# Recognizing loops and a free chain end on an AsnC family regulator

A protein loop is an awkward thing to grip. Its exposed backbone groups are already satisfied by water, so a binder must replace those hydrogen bonds while finding enough nonpolar surface to bury. This problem arises on an AsnC family transcriptional regulator from Apibacter, where the site combines loops, the amino terminus and parts of helices and strands. All structures and binding outcomes described here come from computation, and none is measured.

Target sequence: MRVSDIHTIELDGIDKIILKALMENSKIPVTNIAKQVGVSSTAIHQRIKKLEKAKLIEDPVTPLNYKLLGYKTTAYVGIFLEKSAQYKEAIKSMMKIPEIIEAHFTTGNYAIFIKILCKDNDHLMSVLRNEIQNIKGIERTETIISLEQSISRQIIP

Starting binder sequence: SDEEDEAEILREALERAREEPNFSRLDAAMLREVMRRAAERGKTVDEALDAFMRLKFKLRKAYKAMQ

Computed backbone of the complex, before any changes:
């Protein structure tokens, strides 16, 4: 994808109402949205199809409460690389580590900034020492353990 | 050329570094210039990212030496 090809999608007021409703409850009946907006259910269906075709509405997934599966530790790790050329190979290695759930190339002091989900501090330390720090090109890491996720939400369009 | 663009971008960033104590602001400004030139030259997002990562390492190294 070229840098010049990055674009945005224009939304009208009806589109915004549809998106807000679906973001609150993806199983909301279309008839309920149609009643709220004052248009036909067919009109709402057509707008939803358009937004799905445009990939603004992504393919559905089911979020899970991973604390109930024993995942009680979230950490963020800033990664310093020895050489700039190593960043793509480092990400390839990180893809093989299932506890890494987000990875970013960033501005600032780090080359790579990652989010890790583990069961506890012992699990986190094992992943850091036995997997992440064995990746070729990592100079050092800085780890921040999340004590509480006080805000988690989606932006309202 | 790409090499001339990168050298100019780095030189400008280093001049700014004399006034800017916050490295994150320095390389954010550099990122904006990298992306601007990449758009003008029809570069891909991957090419722009490669250029930025090269420049960031050079900037960070030079900035550290100024401390």
């Amino acid at each position: 994808m070229r840098v010049s090809d990055i674009h945005t999608i224009e939304l009208d007021g009806i589109d915004k109402i549809i998106l807000k409703a679906l973001m609150e409850n993806s199983k909301i009946p279309v008839t309920n949205i149609a009643k709220q907006v004052g248009v036909s259910s067919t009109a709402i269906h057509q707008r939803i199809k358009k937004l799905e075709k445009a990939k603004l509405i992504e393919d559905p997934v089911t979020p899970l409460n991973y604390k109930l599966l024993g995942y009680k530790t979230t950490a963020y790790v800033g990664i310093f690389l020895e050489k700039s050329a190593q960043y793509k190979e480092a990400i390839k290695s990180m893809m093989k580590i299932p506890e890494i759930i987000e990875a970013h190339f960033t501005t600032g002091n780090y080359a790579i900034f990652i989010k890790i989900l583990c069961k506890d501090n012992d699990h986190l330390m094992s992943v850091l020492r036995n997997e992440i720090q064995n990746i070729k090109g990592i100079e050092r890491t800085e780890t921040i353990i999340s004590l509480e996720q006080s805000i988690s939400r989606q932006i309202i369009p | 050329s790409d090499e001339e663009d990168e050298a100019e971008i780095l030189r400008e960033a280093l001049e700014r570094a004399r006034e800017e104590p916050n490295f994150s602001r320095l390389d954010a400004a550099m990122l904006r210039e990298v992306m601007r030139r990449a758009a003008e030259r029809g570069k891909t997002v991957d090419e722009a990212l490669d250029a930025f990562m090269r420049l960031k390492f050079k900037l960070r190294k030079a900035y550290k030496a100024m401390q």

The binder is a helical protein of 67 residues that faces the target with its second and third helices and the loop between them. Changes are always in the binder, and each mutant is built from and compared with the incumbent, the best design so far.

## The target's amino terminus and the edges of the site

The first mutant combines Phe23 to Trp, Ala28 to Lys, Val45 to Thr and Phe52 to Leu. Phe23 rests on target Gly108, Ala28 grazes Thr107, and Phe52 lies against that threonine. Val45, early in the third helix, touches target Met1 and Val3 and shares a backbone hydrogen bond with Met1. Under these changes, predicted affinity moves downward. Thr45 keeps the valine's contacts and Lys28 remains marginal, but Trp23 only brushes the target and Leu52 shifts to Phe105. Looser packing around Thr107 and Gly108 may be the cost, though no change is isolated.

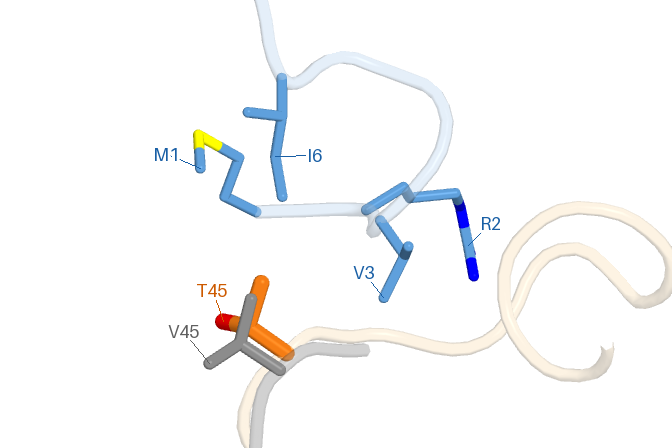
Val45 to Thr beside target Met1, Arg2, Val3 and Ile6, with the old side chain gray, the new one orange and target residues blue. Here and below, any dashes link polar atoms that lie close in one sampled model; the discussion ignores those that don't recur across predictions.

Next, Val45 to Leu alone lengthens the side chain beside target Met1 and Val3. This likely makes the binder neither tighter nor looser, and the incumbent stays. Leucine makes the same contacts, including the backbone hydrogen bond, which needs no particular side chain.

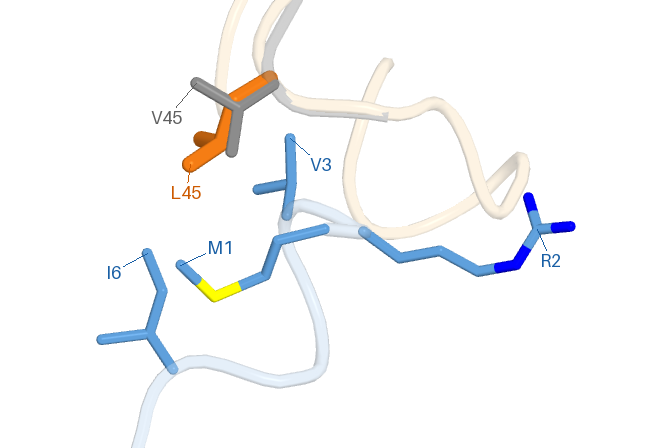
Val45 to Leu near target Met1, Val3 and Ile6.

Lys64 to Tyr alters a residue late in the third helix that has no lasting partner on the target. In its presence, modelled binding appears enhanced, and this mutant becomes the incumbent. Tyr64 lies against target Asn109 and hydrogen bonds to it. A rigid ring with a polar tip probably suits the exposed amide better than a mobile lysine does.

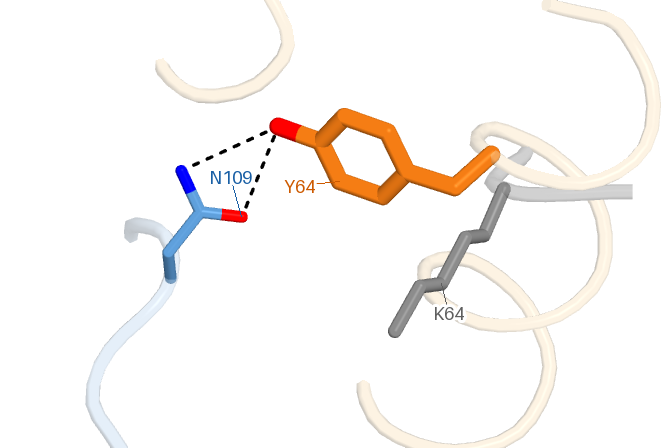
Lys64 to Tyr beside target Asn109.

## The third helix and its polar partners

Lys56 to Tyr replaces a mid-helix residue that hydrogen bonds to the backbone of target Thr106, Gly108 and Tyr110. Predicted affinity moves sharply downward. Tyr56 still bonds to the loop backbone, now at Gly108, Asn109 and Tyr110, but binder Leu49 loses target Tyr87 and Phe105. A bulky, neutral phenol seems a poor substitute for a slender chain that delivers a positive charge among backbone carbonyls.

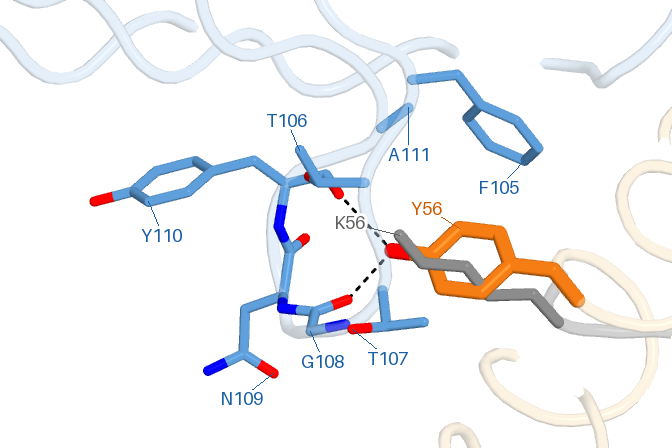
Lys56 to Tyr against the target segment from Phe105 to Ala111.

Val45 to Leu returns on the Tyr64 incumbent, again at the contact with target Met1 and Val3. It likely leaves the binder neither tighter nor looser and is not kept. The leucine also reaches target Ile6, with no evident benefit.

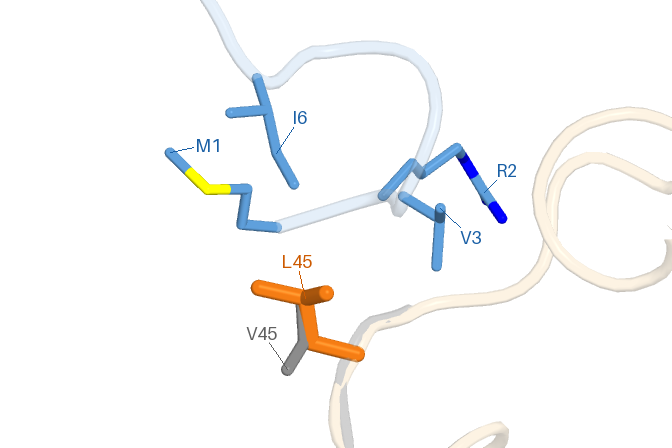
Val45 to Leu with target Met1, Arg2, Val3 and Ile6.

Asp50 to Ile replaces a carboxylate that hydrogen bonds to target Tyr87 and forms a salt bridge with Lys88. Modelled binding appears diminished. Isoleucine touches Lys88 but can make neither polar interaction, which probably explains the decline.

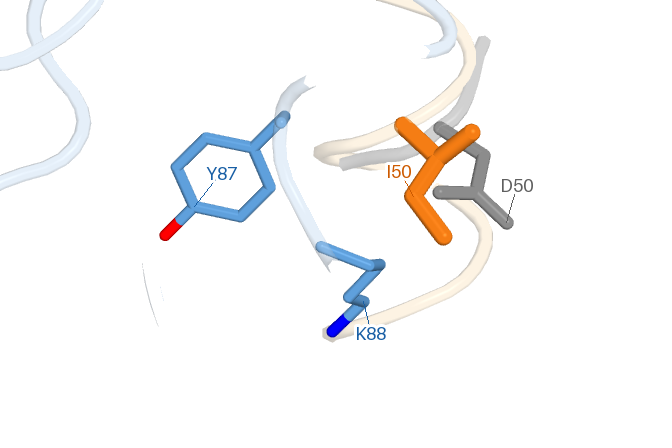
Asp50 to Ile beside target Tyr87 and Lys88.

Phe23 to Val, Asp50 to His, Phe52 to Trp and Phe57 to Leu come together. Phe23 covers target Gly108 and Asn109, Asp50 engages Tyr87 and Lys88, Phe52 meets Thr107, and Phe57 lies across Leu81, Lys83, Ser84 and Ala111. Predicted affinity falls steeply. The mutant cannot be placed reliably on the target, so its contacts offer no explanation.

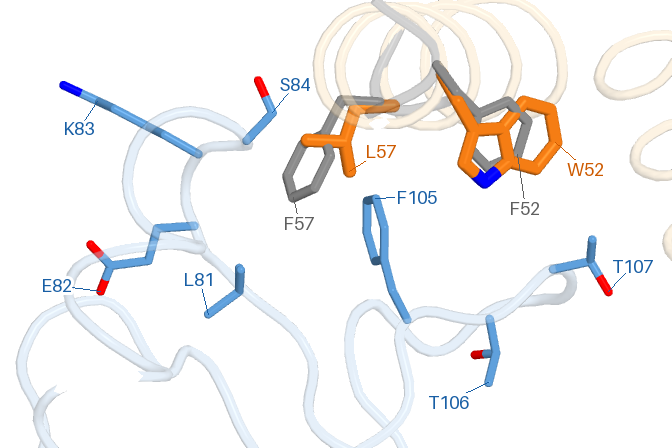
Phe57 to Leu and Phe52 to Trp near target Leu81, Lys83, Ser84, Phe105 and Thr107.

Tyr64 to Glu exchanges the ring on target Asn109 for a carboxylate. This likely makes a looser binder. Glu64, like the original lysine, finds no lasting partner, suggesting that a flexible charged chain of either sign serves poorly here.

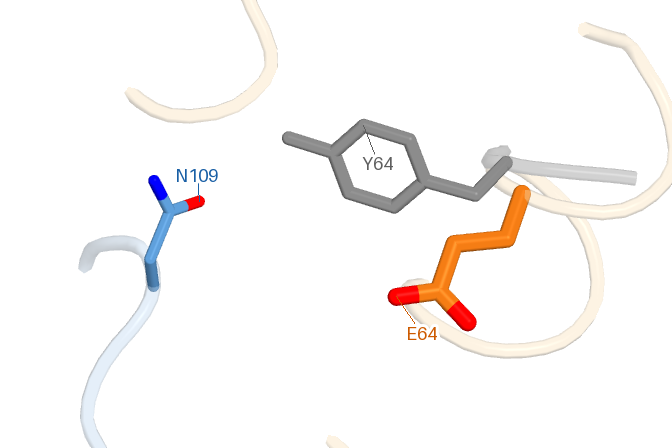
Tyr64 to Glu beside target Asn109.

Another mutant joins Lys43 to Glu, Met53 to Phe and Lys56 to Phe. Lys43, in the binder's loop, pairs its backbone with target Val3, Met53 touches Tyr87 and Ala111, and Lys56 bonds to the target loop. Modelled binding appears greatly diminished, and no dependable arrangement of the complex emerges. Losing Lys56 is a plausible cause, since a phenyl ring cannot replace its hydrogen bonds.

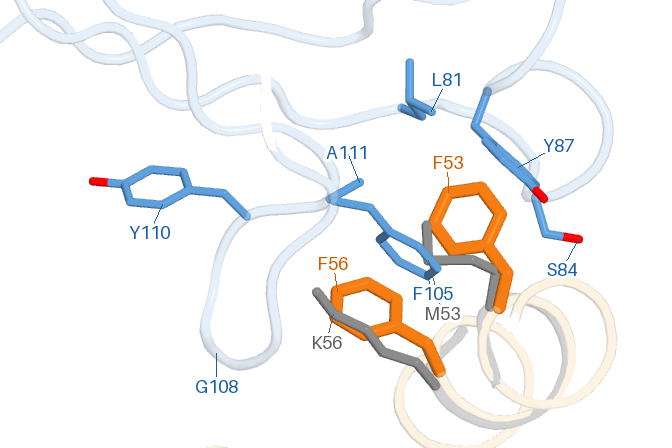
Lys56 to Phe and Met53 to Phe near target Tyr87, Phe105, Gly108, Tyr110 and Ala111.

## The flanks and the nonpolar center

Ala38 to Met, Gly42 to Trp and Arg60 to Tyr span the interface. Ala38, in the second helix, touches target Val3, and the backbone of Gly42 bonds to Arg2. Arg60 leans on Phe80 and bonds to Asn109, close to the like charge of Arg140. Predicted affinity moves far downward. Trp42 adds contact with Arg2 and Ser4, but Met38 only skims Val3, and Tyr60 keeps Phe80 while losing the hydrogen bond. Binder Asp46 also loses its salt bridge to target Lys88. Added bulk may unseat the binder, outweighing any relief of repulsion.

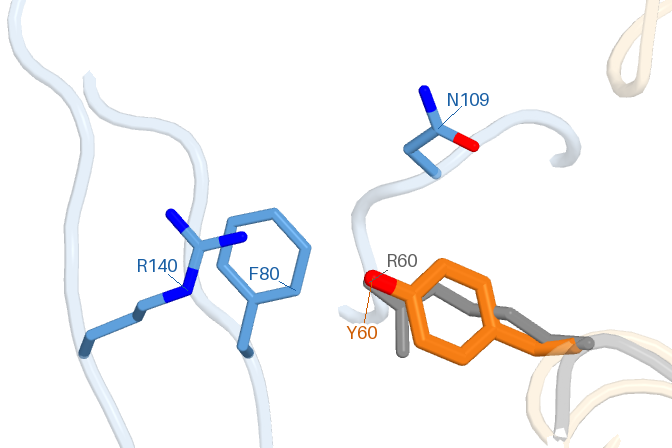
Arg60 to Tyr among target Phe80, Asn109 and Arg140.

The next changes are Leu10 to Phe, Pro21 to Lys, Asp27 to Ser and Met53 to Phe. The first two lie off the interface. Asp27 touches target Thr107 and bonds to the Gly108 backbone, while Met53 meets Tyr87 and Ala111. The set likely makes a tighter binder, and all four changes enter the incumbent. Ser27 preserves the hydrogen bond, and Phe53 adds target Phe105 to the methionine's partners as binder Leu49 withdraws. Filling this aromatic patch with a ring is an attractive explanation, although its share of the gain is unknown.

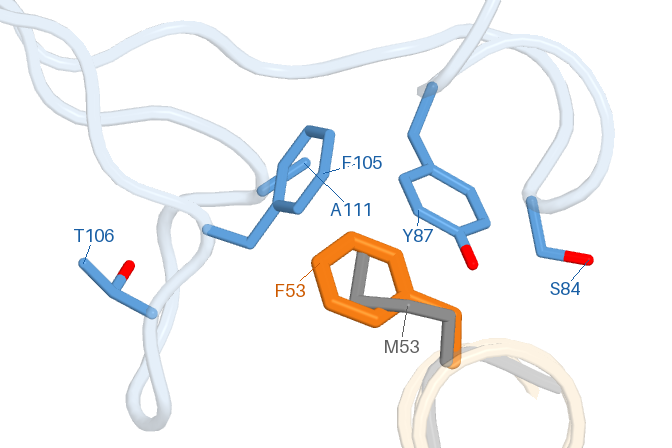
Met53 to Phe among target Tyr87, Phe105 and Ala111.

Leu31 to Phe, Asp50 to Pro and Lys56 to Leu alter, respectively, a contact with target Thr107, the polar links to Tyr87 and Lys88, and the bonds to the loop backbone. Modelled binding appears much diminished. Phe31 retains Thr107, but Pro50 and Leu56 merely graze the target. The lost polar interactions probably matter, and proline may also distort the helix.

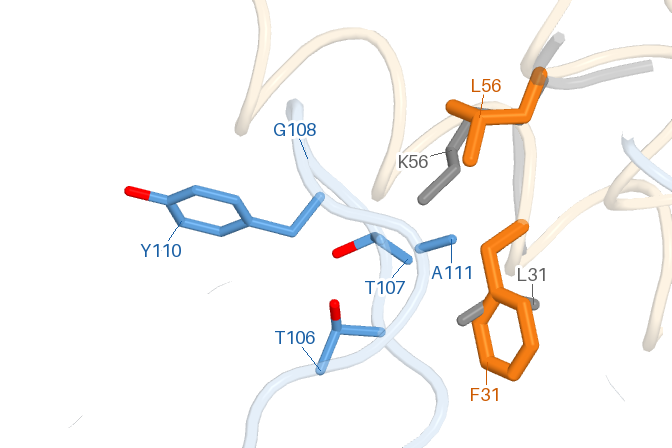
Lys56 to Leu and Leu31 to Phe beside target Thr106, Thr107, Gly108 and Tyr110.

Arg32 to Ala, Val45 to Leu and Leu49 to Val follow. Arg32 has no regular target partner, Val45 meets Met1 and Val3, and Leu49 now only brushes Tyr87 and Phe105. Predicted affinity moves upward, and the incumbent takes all three changes. Val49 settles against Tyr87, Leu45 retains just the backbone bond, and Ala32 stays clear of the target. Since Leu45 alone is predicted to be neutral in earlier mutants, the gain may come from Ala32 or from a smaller residue fitting beside binder Phe53.

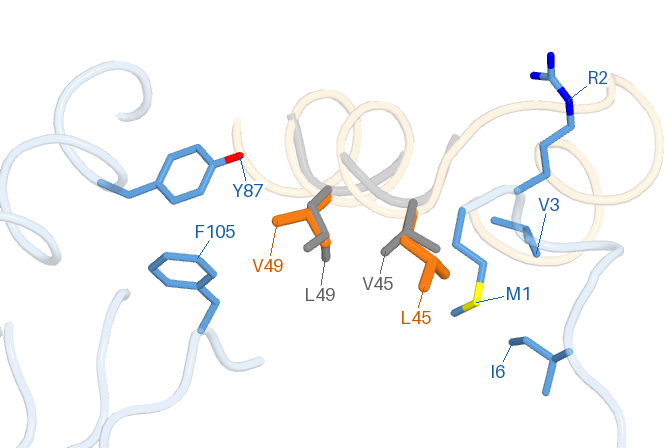
Val45 to Leu and Leu49 to Val near target Met1, Val3, Tyr87 and Phe105.

## The second helix and neighboring contacts

One mutant carries Ala28 to Tyr, Leu31 to Val, Leu45 to Ile and Arg60 to Lys. Ala28 skims target Thr107, Leu31 rests on it, Leu45 bonds to Met1, and Arg60 engages Phe80 and Asn109. Together they likely give a looser binder. Contacts at positions 28 and 31 persist and Ile45 gains Met1 and Val3, but Lys60 holds only Asn109. Losing the arginine's contact with Phe80 may contribute.

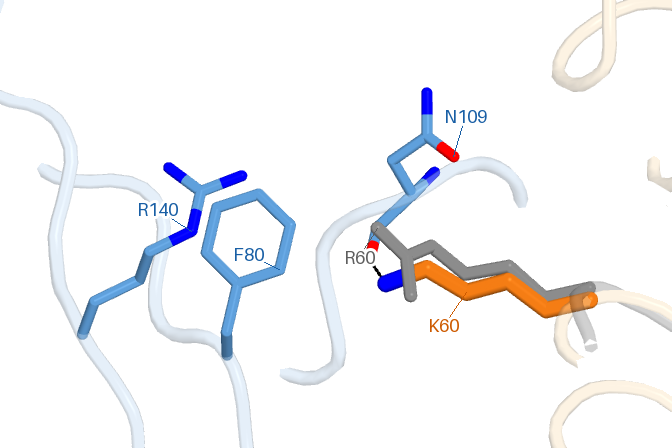
Arg60 to Lys near target Phe80, Asn109 and Arg140.

Met35 to Trp enlarges a side chain resting on target Val3. Modelled binding appears unaffected, and methionine stays. The indole meets the same valine, which perhaps offers little more surface to bury.

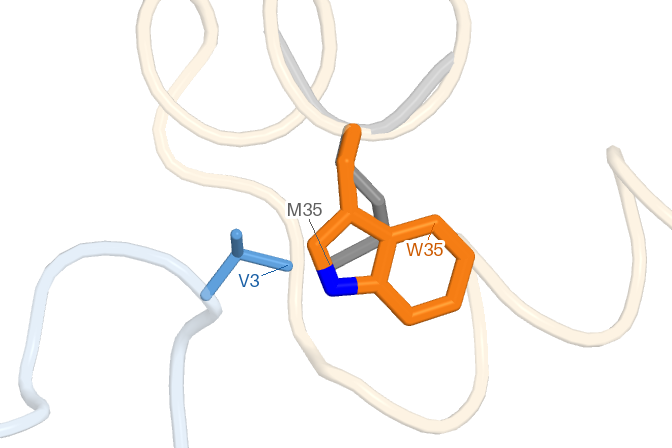
Met35 to Trp beside target Val3.

Ser27 to Gly, Leu31 to Tyr, Lys56 to Thr and Tyr64 to Phe all face the target loop. Ser27 bonds to Gly108, Leu31 touches Thr107, Lys56 bonds to the backbone, and Tyr64 holds Asn109. Predicted affinity drops sharply. Tyr31 keeps Thr107, while the other three lose their hold, and binder Arg60 disengages too. Stripping hydrogen-bonding groups from around this loop is the probable cause.

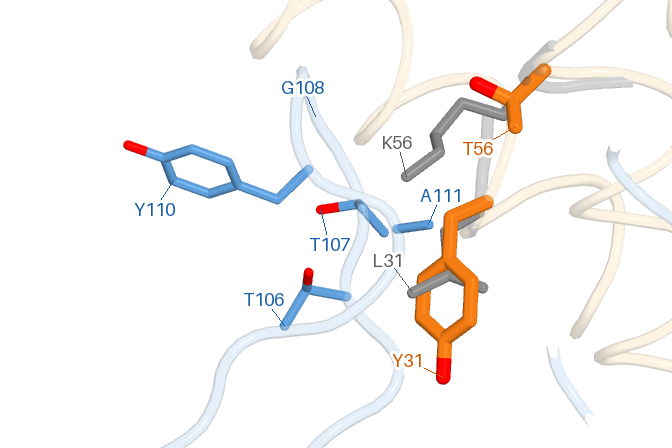
Lys56 to Thr and Leu31 to Tyr beside target Thr106, Thr107, Gly108 and Tyr110.

## The interface as a whole

The best design carries Leu10 to Phe, Pro21 to Lys, Asp27 to Ser, Arg32 to Ala, Val45 to Leu, Leu49 to Val, Met53 to Phe and Lys64 to Tyr. It is predicted to bind far better than the starting design, with a confidently modelled interface.

Final binder sequence: SDEEDEAEIFREALERAREEKNFSRLSAAMLAEVMRRAAERGKTLDEAVDAFFRLKFKLRKAYYAMQ

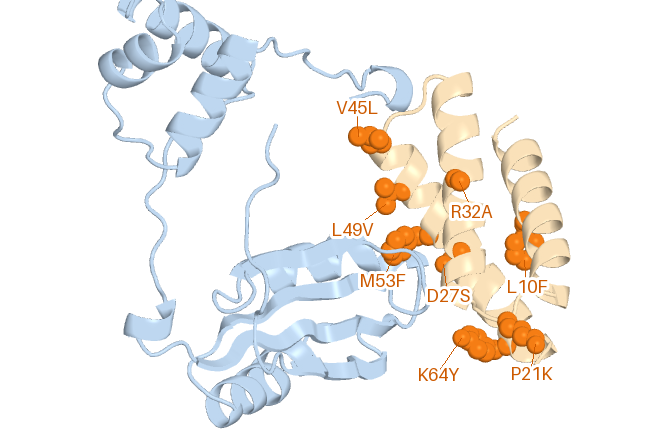
The final complex, with the target pale blue, the binder pale orange and side chains that differ from the start as orange spheres.

The predictions favor a binder that answers the target loop from Thr106 to Tyr110 with hydrogen bonds: lysine at position 56, tyrosine at 64 and, less certainly, serine at 27 and arginine at 60. Binder Asp50 suits target Tyr87 and Lys88. The favored nonpolar contacts, none tested singly, place binder Phe53 among target Tyr87, Phe105 and Ala111, with a compact Val49 alongside, Phe57 by target Leu81, and Phe23, Leu31 and Phe52 against the loop. The target's amino terminus is held by backbone pairing with binder residues 42, 43 and 45, and larger side chains at 35 or 45 alone bring no predicted gain. The things to avoid are neutral replacements for Lys56, loss of the carboxylate at 50 and flexible charged residues at 64.